Researcher: The target is a ferredoxin from the Patescibacteria group, with this sequence: MAKSKVITGETVELKIEIDQETCIGCGTCSVIAPDSFELDKNFKSCLKSPIKDNKKTILEAAQSCAVDAIKVIDNRSGKQLWPES

The starting design is a 94-residue minibinder: SQELKEAFRKLMRESFEGMKEEIEEAQKIMDETGASPEARETLKMLKMMYSIEREEFLAQGENAESVLELIKINQKVGLFMDFLFKNLDAALNQ

Folding the sequences together gives this model.
Amino acid sequence: MAKSKVITGETVELKIEIDQETCIGCGTCSVIAPDSFELDKNFKSCLKSPIKDNKKTILEAAQSCAVDAIKVIDNRSGKQLWPES
Amino acid sequence: SQELKEAFRKLMRESFEGMKEEIEEAQKIMDETGASPEARETLKMLKMMYSIEREEFLAQGENAESVLELIKINQKVGLFMDFLFKNLDAALNQ
């Protein structure tokens, strides 16, 4: 099996990072933002290509992660929108 | 909504089907490589846990009354899947 890794993807507005080591595989992100997230064969969150959900929906999906495995960054400012630092 | 609840129930069923496939693959690898008695006993225990917990979690999902409740159940399912996956991997590397 592949070692854990950080999955990255972008929309016009957002940079999205998923820490698969931290991810527990609950799949809530893929239900909330089904056009952006899916579970890979190792039960880890990963990103669809292209990412089609809007900013609000992606942020809600990241916020639903109980272990904060999903980081959302504003592409324009570089400010981390989630998790709050 | 009822559609969102059913999406979470479907996710739960798919998670258990995927783990069933992982368990079957682990058994196949052990049969092919001649795994230790300890590894085989671990796999036997993991299969028993899988069977019991699958029945319990799917029942909880069917009985859940809200989306929030289903989210919480799926978080516990995720933790259980992580536990199984790590222990299958450990057993195969003995």

How does it sit on the target?

Modeller: It has no pose that can be trusted. All structures and binding outcomes here are computed, not measured.

Researcher: What does Glu22Phe do, in the binder's first helix?

Modeller: Without a reliable pose, Glu22 has no known partners. The mutant ranks about level with the start, which remains the incumbent, the best design so far. Its placement is just as uncertain.

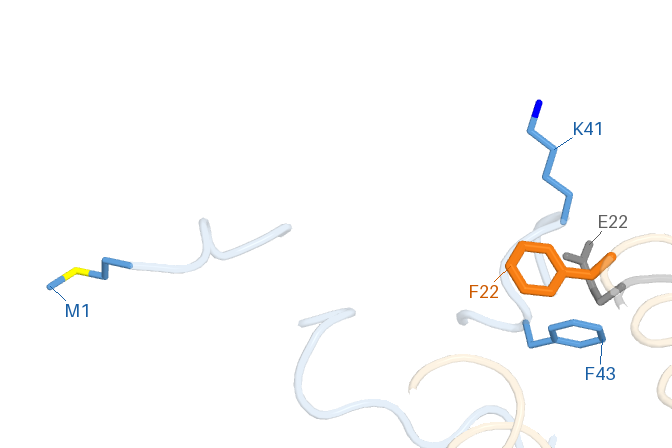
Glu22Phe, with the old side chain in gray, the new one in orange, and target Met1, Lys41 and Phe43 in blue. Dashes in these pictures mark polar contacts in a single prediction; some don't hold up in repeat predictions, and the text doesn't count them.

Researcher: And Gln75Arg, in the third helix?

Modeller: Gln75 has no assignable contacts either. This mutant ranks lower and is dropped. It still lacks a dependable pose, so contacts cannot say why.

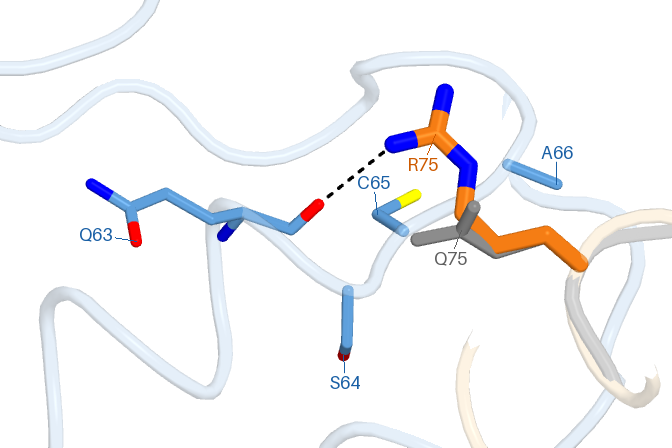
Gln75Arg near target Gln63, Ser64, Cys65 and Ala66, with the old binder laid onto the new pose.

Researcher: What about Leu11Gln in the first helix together with Leu79Phe in the third?

Modeller: Neither leucine can be placed against the target. The pair ranks far higher and becomes the incumbent. Now there is a defined pose: binder Gln11 lies against target Gly27 and Val31, and binder Phe79 against the target's loop residues Ile24, Ala66 and Val67. An aromatic ring plausibly suits that nonpolar patch, but the replacements arrive together, so neither takes sole credit.

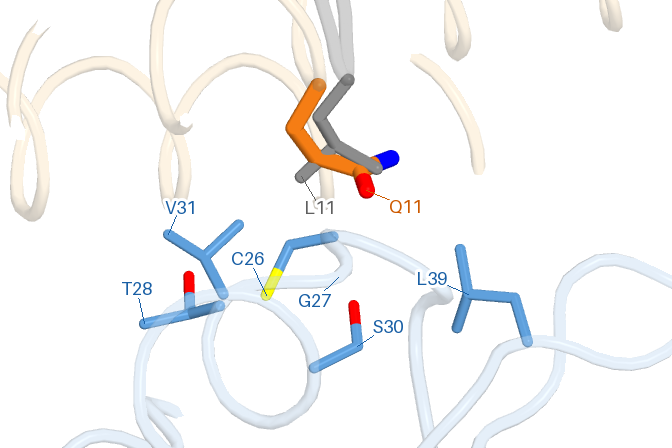
Leu11Gln, with target residues including Gly27, Ser30 and Val31.

Researcher: How do Leu4Ile and Phe8Tyr fare together?

Modeller: Both sit in the binder's first helix, facing a target helix. Leu4 touches target Val31, and Phe8 covers target Thr28, Val31 and Ile32. The mutant ranks far below the incumbent and loses its reliable pose. A hydroxyl may be unwelcome on that largely nonpolar surface, or isoleucine's branching may fit poorly; the effects cannot be separated.

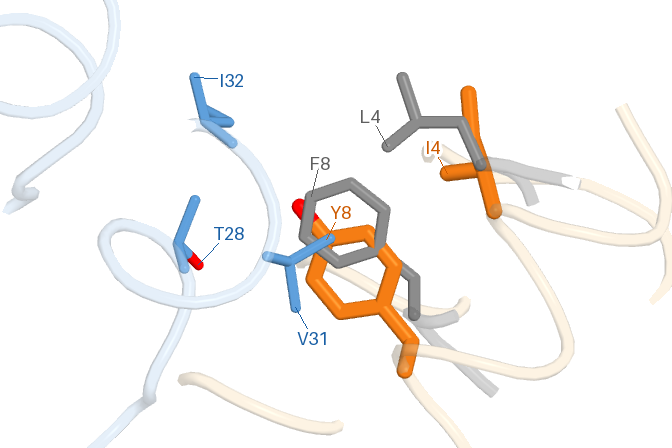
Phe8Tyr and Leu4Ile, with target Thr28, Val31 and Ile32.

Researcher: What happens with Gln11Phe?

Modeller: Gln11 rests on target Gly27 and Val31. The replacement underperforms in silico. The ring keeps both partners and also reaches target Cys26 and Leu39, so more contact is not necessarily better. The site may prefer something slimmer or more polar.

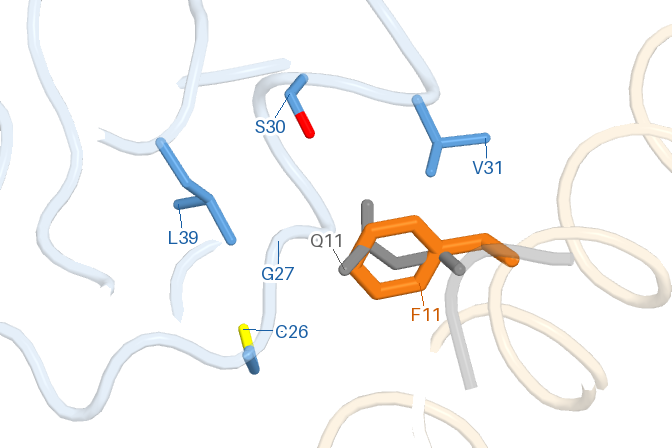
Gln11Phe, with target Cys26, Gly27, Ser30, Val31 and Leu39.

Researcher: And Phe8Thr?

Modeller: Phe8 spans target Thr28, Val31 and Ile32. With threonine, the design ranks far lower. The short side chain only grazes Val31, probably leaving much of the hydrophobic patch uncovered.

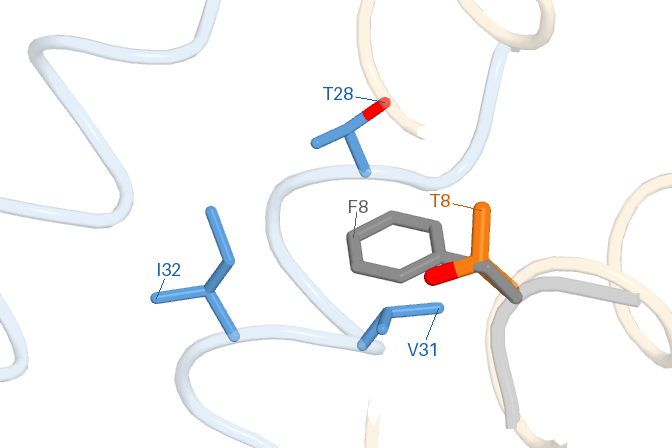
Phe8Thr, with target Thr28, Val31 and Ile32.

Researcher: What does Gln75Leu change?

Modeller: In the incumbent, Gln75 hydrogen-bonds to the backbone of target Ser64 and leans on target Ala66. The mutant underperforms by a wide margin in silico. Leucine still meets Ala66 but cannot make the hydrogen bond. Binder Phe79 also loses target Ala66 and Val67, although binder Phe85 picks up target Asn42. The amide may help hold the third helix in position.

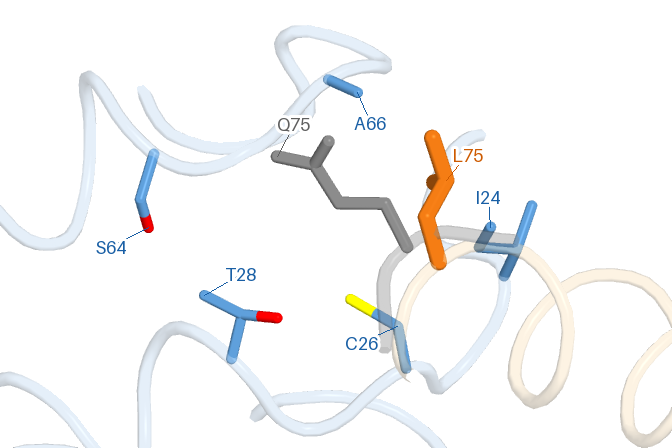
Gln75Leu, with target residues including Ser64 and Ala66.

Researcher: What about Ile71Tyr, a turn earlier in that helix?

Modeller: Ile71 only brushes target Thr28 and Ile32. This mutant ranks lower. Tyrosine presses against target Thr28 and Ser64 and bonds to the Ser64 backbone, while binder Gln75 loses its own bond there and binder Phe79 loses target Ala66. The new contacts seem to displace more useful ones.

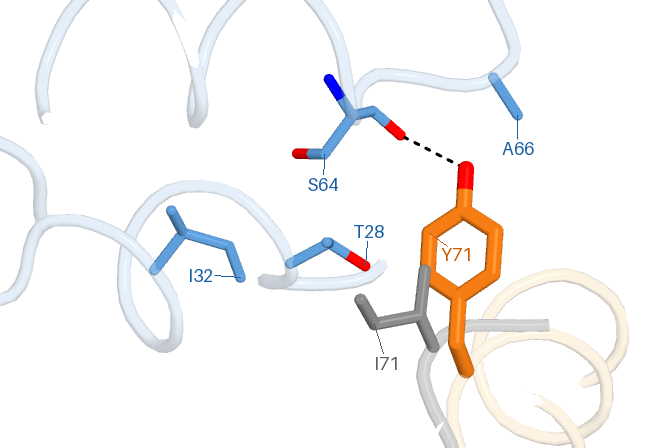
Ile71Tyr, with target Thr28, Ile32, Ser64 and Ala66.

Researcher: How does Ala7Gly do, in the first helix?

Modeller: Ala7 makes glancing contact with target Val31. The mutant outperforms the incumbent in silico and takes its place. Glycine's contact with Val31 is equally faint, so contacts do not explain the gain. Glycine usually costs helix stability, but removing the methyl group may ease the approach to the target.

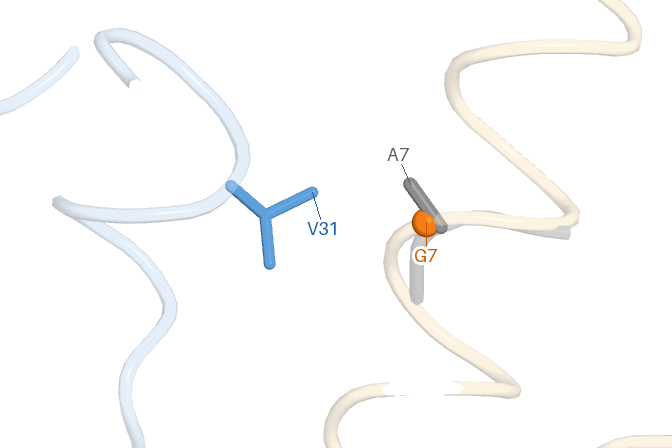
Ala7Gly beside target Val31.

Researcher: And Lys10Glu, in the same helix?

Modeller: Lys10 has no lasting contact with the target. Reversing its charge puts the design far lower in the ranking. Glutamate finds no steady partner either, leaving the cause unclear. Ferredoxins are often acidic, so longer-range repulsion is one possibility.

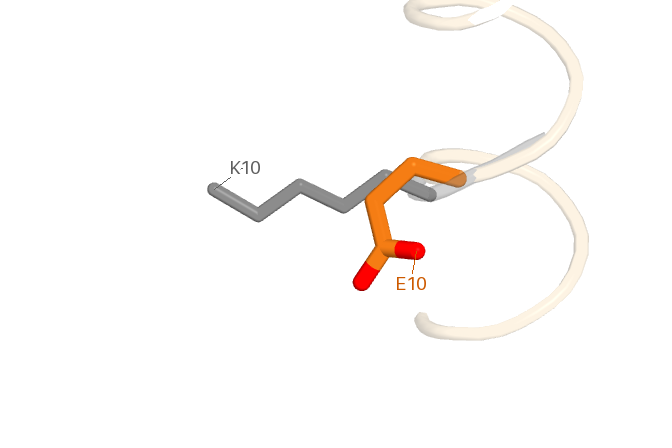
Lys10Glu, with no target residue close enough to draw.

Researcher: What comes of Gly7Gln?

Modeller: Gly7 just skims target Val31. The glutamine mutant ranks lower. It touches Val31 only lightly too, while binder Leu4 loses Val31 and binder Phe8 loses target Ile32. With glycine ahead of both alanine and glutamine, small size here probably lets the neighbours settle.

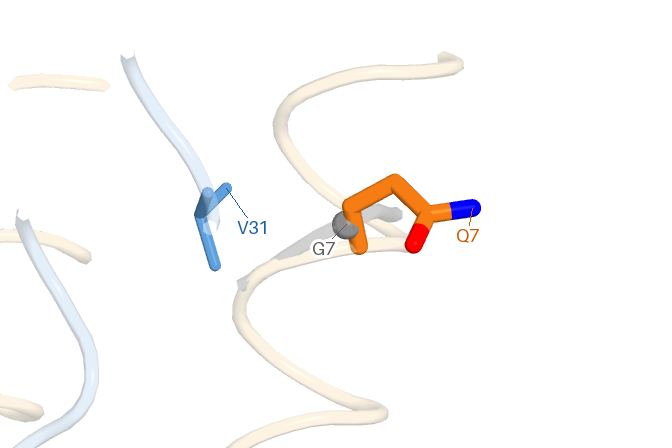
Gly7Gln beside target Val31.

Researcher: What about Phe8Trp?

Modeller: Phe8 still lies across target Thr28, Val31 and Ile32. Tryptophan underperforms heavily in silico, and no trustworthy pose remains. The double ring may be too bulky for the space.

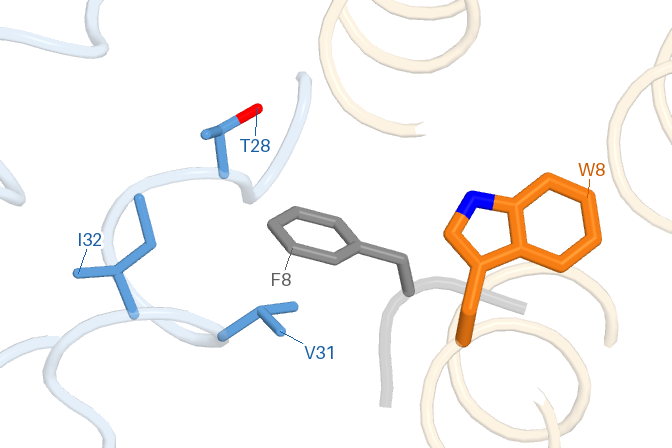
Phe8Trp laid onto the earlier design's pose, with target Thr28, Val31 and Ile32.

Researcher: And Phe8His?

Modeller: It replaces the same ring on the same patch, and the mutant ranks far lower. The binder can no longer be placed with confidence. Histidine is smaller and more polar, which suggests that aromatic character alone is not enough.

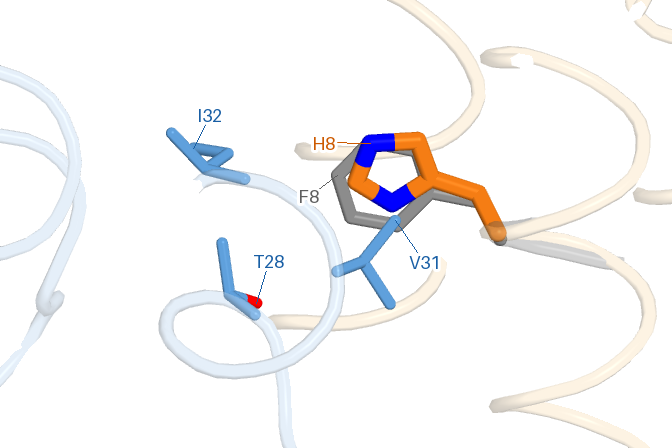
Phe8His laid onto the earlier design's pose, with target Thr28, Val31 and Ile32.

Researcher: How does Gln75Asn compare?

Modeller: Gln75 supplies the bond to the target's Ser64 backbone and the contact with its Ala66. The mutant ranks far below the incumbent, and its pose becomes uncertain. Asparagine keeps the amide but is one carbon shorter. Taken with leucine, this suggests that both reach and hydrogen bonding matter.

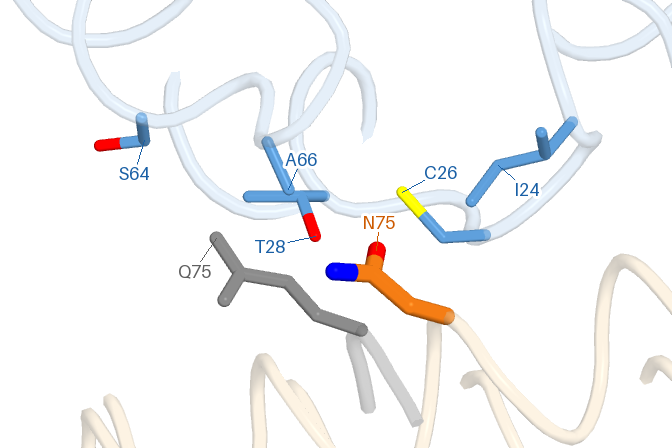
Gln75Asn, with target residues including Ser64 and Ala66.

Researcher: What does Phe79Met do?

Modeller: Phe79 nestles against target Ile24, Ala66 and Val67. In silico, methionine underperforms it greatly. It makes only faint contact with Ile24 and Ala66 and no longer meets Val67. A flexible chain apparently cannot cover these loops as a broad ring does, despite being hydrophobic.

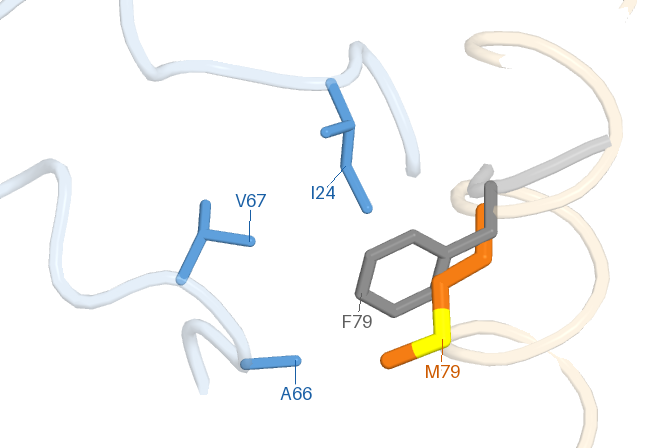
Phe79Met, with target Ile24, Ala66 and Val67.

Researcher: And Phe8Tyr combined with Phe79Tyr?

Modeller: Phe8 covers target Thr28, Val31 and Ile32, and Phe79 covers target Ile24, Ala66 and Val67. The double mutant ranks far lower. Tyr8 lacks the Ile32 contact, Tyr79 lacks the Ala66 contact, and binder Asn74 loses its hydrogen bond to Thr28, though binder Met81 gains target Gly25 and Phe43. Burying hydroxyls is probably costly, but neither tyrosine can be blamed individually.

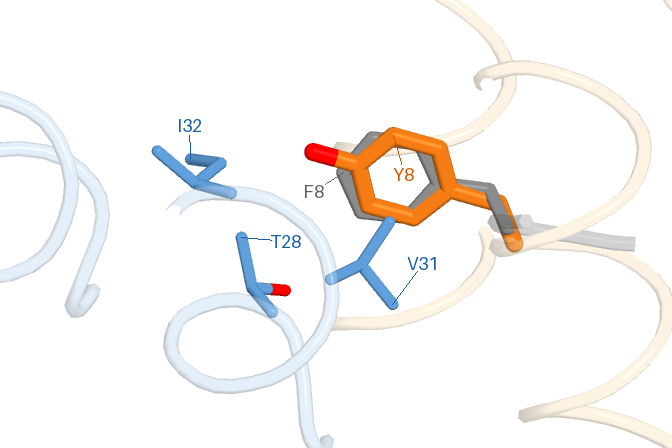
Phe8Tyr, with target Thr28, Val31 and Ile32.

Researcher: What about Phe57Leu, in the second helix?

Modeller: Phe57 has no persistent partner on the target. The mutant ranks far higher and becomes the incumbent. Leucine has no such partner either, but binder Met81 now meets target Gly25 and Phe43. Repacking within the binder may shift the third helix. The double tyrosine mutant gains those contacts too, so they do not guarantee improvement.

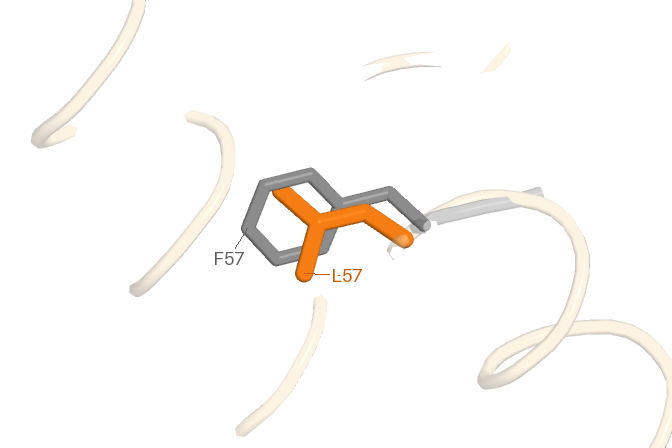
Phe57Leu, with no target residue near enough to show.

Researcher: Which design comes out best overall?

Modeller: The one carrying Ala7Gly, Leu11Gln, Phe57Leu and Leu79Phe. It ranks far higher than the start and has a confidently predicted interface. Its sequence is: SQELKEGFRKQMRESFEGMKEEIEEAQKIMDETGASPEARETLKMLKMMYSIEREELLAQGENAESVLELIKINQKVGFFMDFLFKNLDAALNQ

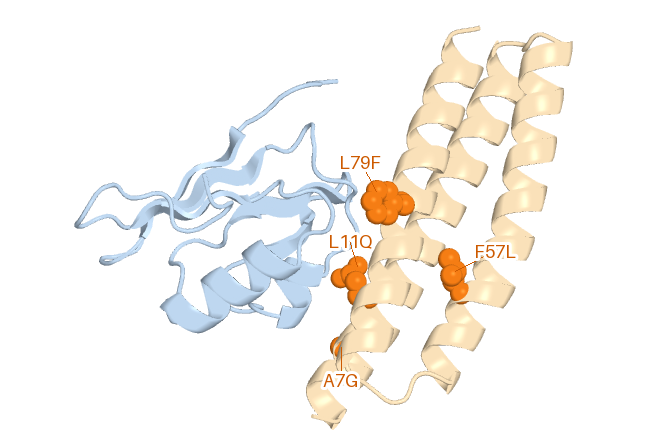
The final complex, with the target in pale blue, the binder in pale orange, and side chains that differ from the start as orange spheres.

Researcher: So what does this target want from a binder?

Modeller: The predictions favor two phenylalanines on largely nonpolar patches: binder Phe8 on target Thr28, Val31 and Ile32, and binder Phe79 on target Ile24, Ala66 and Val67. They also favor glutamine at binder position 75, long enough to bond to the target's Ser64 backbone. Elsewhere in the binder, they prefer glutamine to phenylalanine at 11, glycine at 7, and leucine at 57.

Other modelled contacts complete the interface, though none is tested alone. Binder Asn74 bonds to target Thr28 and the Cys26 backbone, binder Leu4 meets target Val31, and binder Asp82 meets target Ile24. Binder Met81 and Phe85 share target Phe43.

The predictions argue against smaller, bulkier or more polar side chains at binder position 8, methionine at 79, a shortened or nonpolar side chain at 75, added bulk at 7 or 71, and glutamate at 10. They favor preserving the two ring contacts and the hydrogen bonds over adding new contacts at their expense.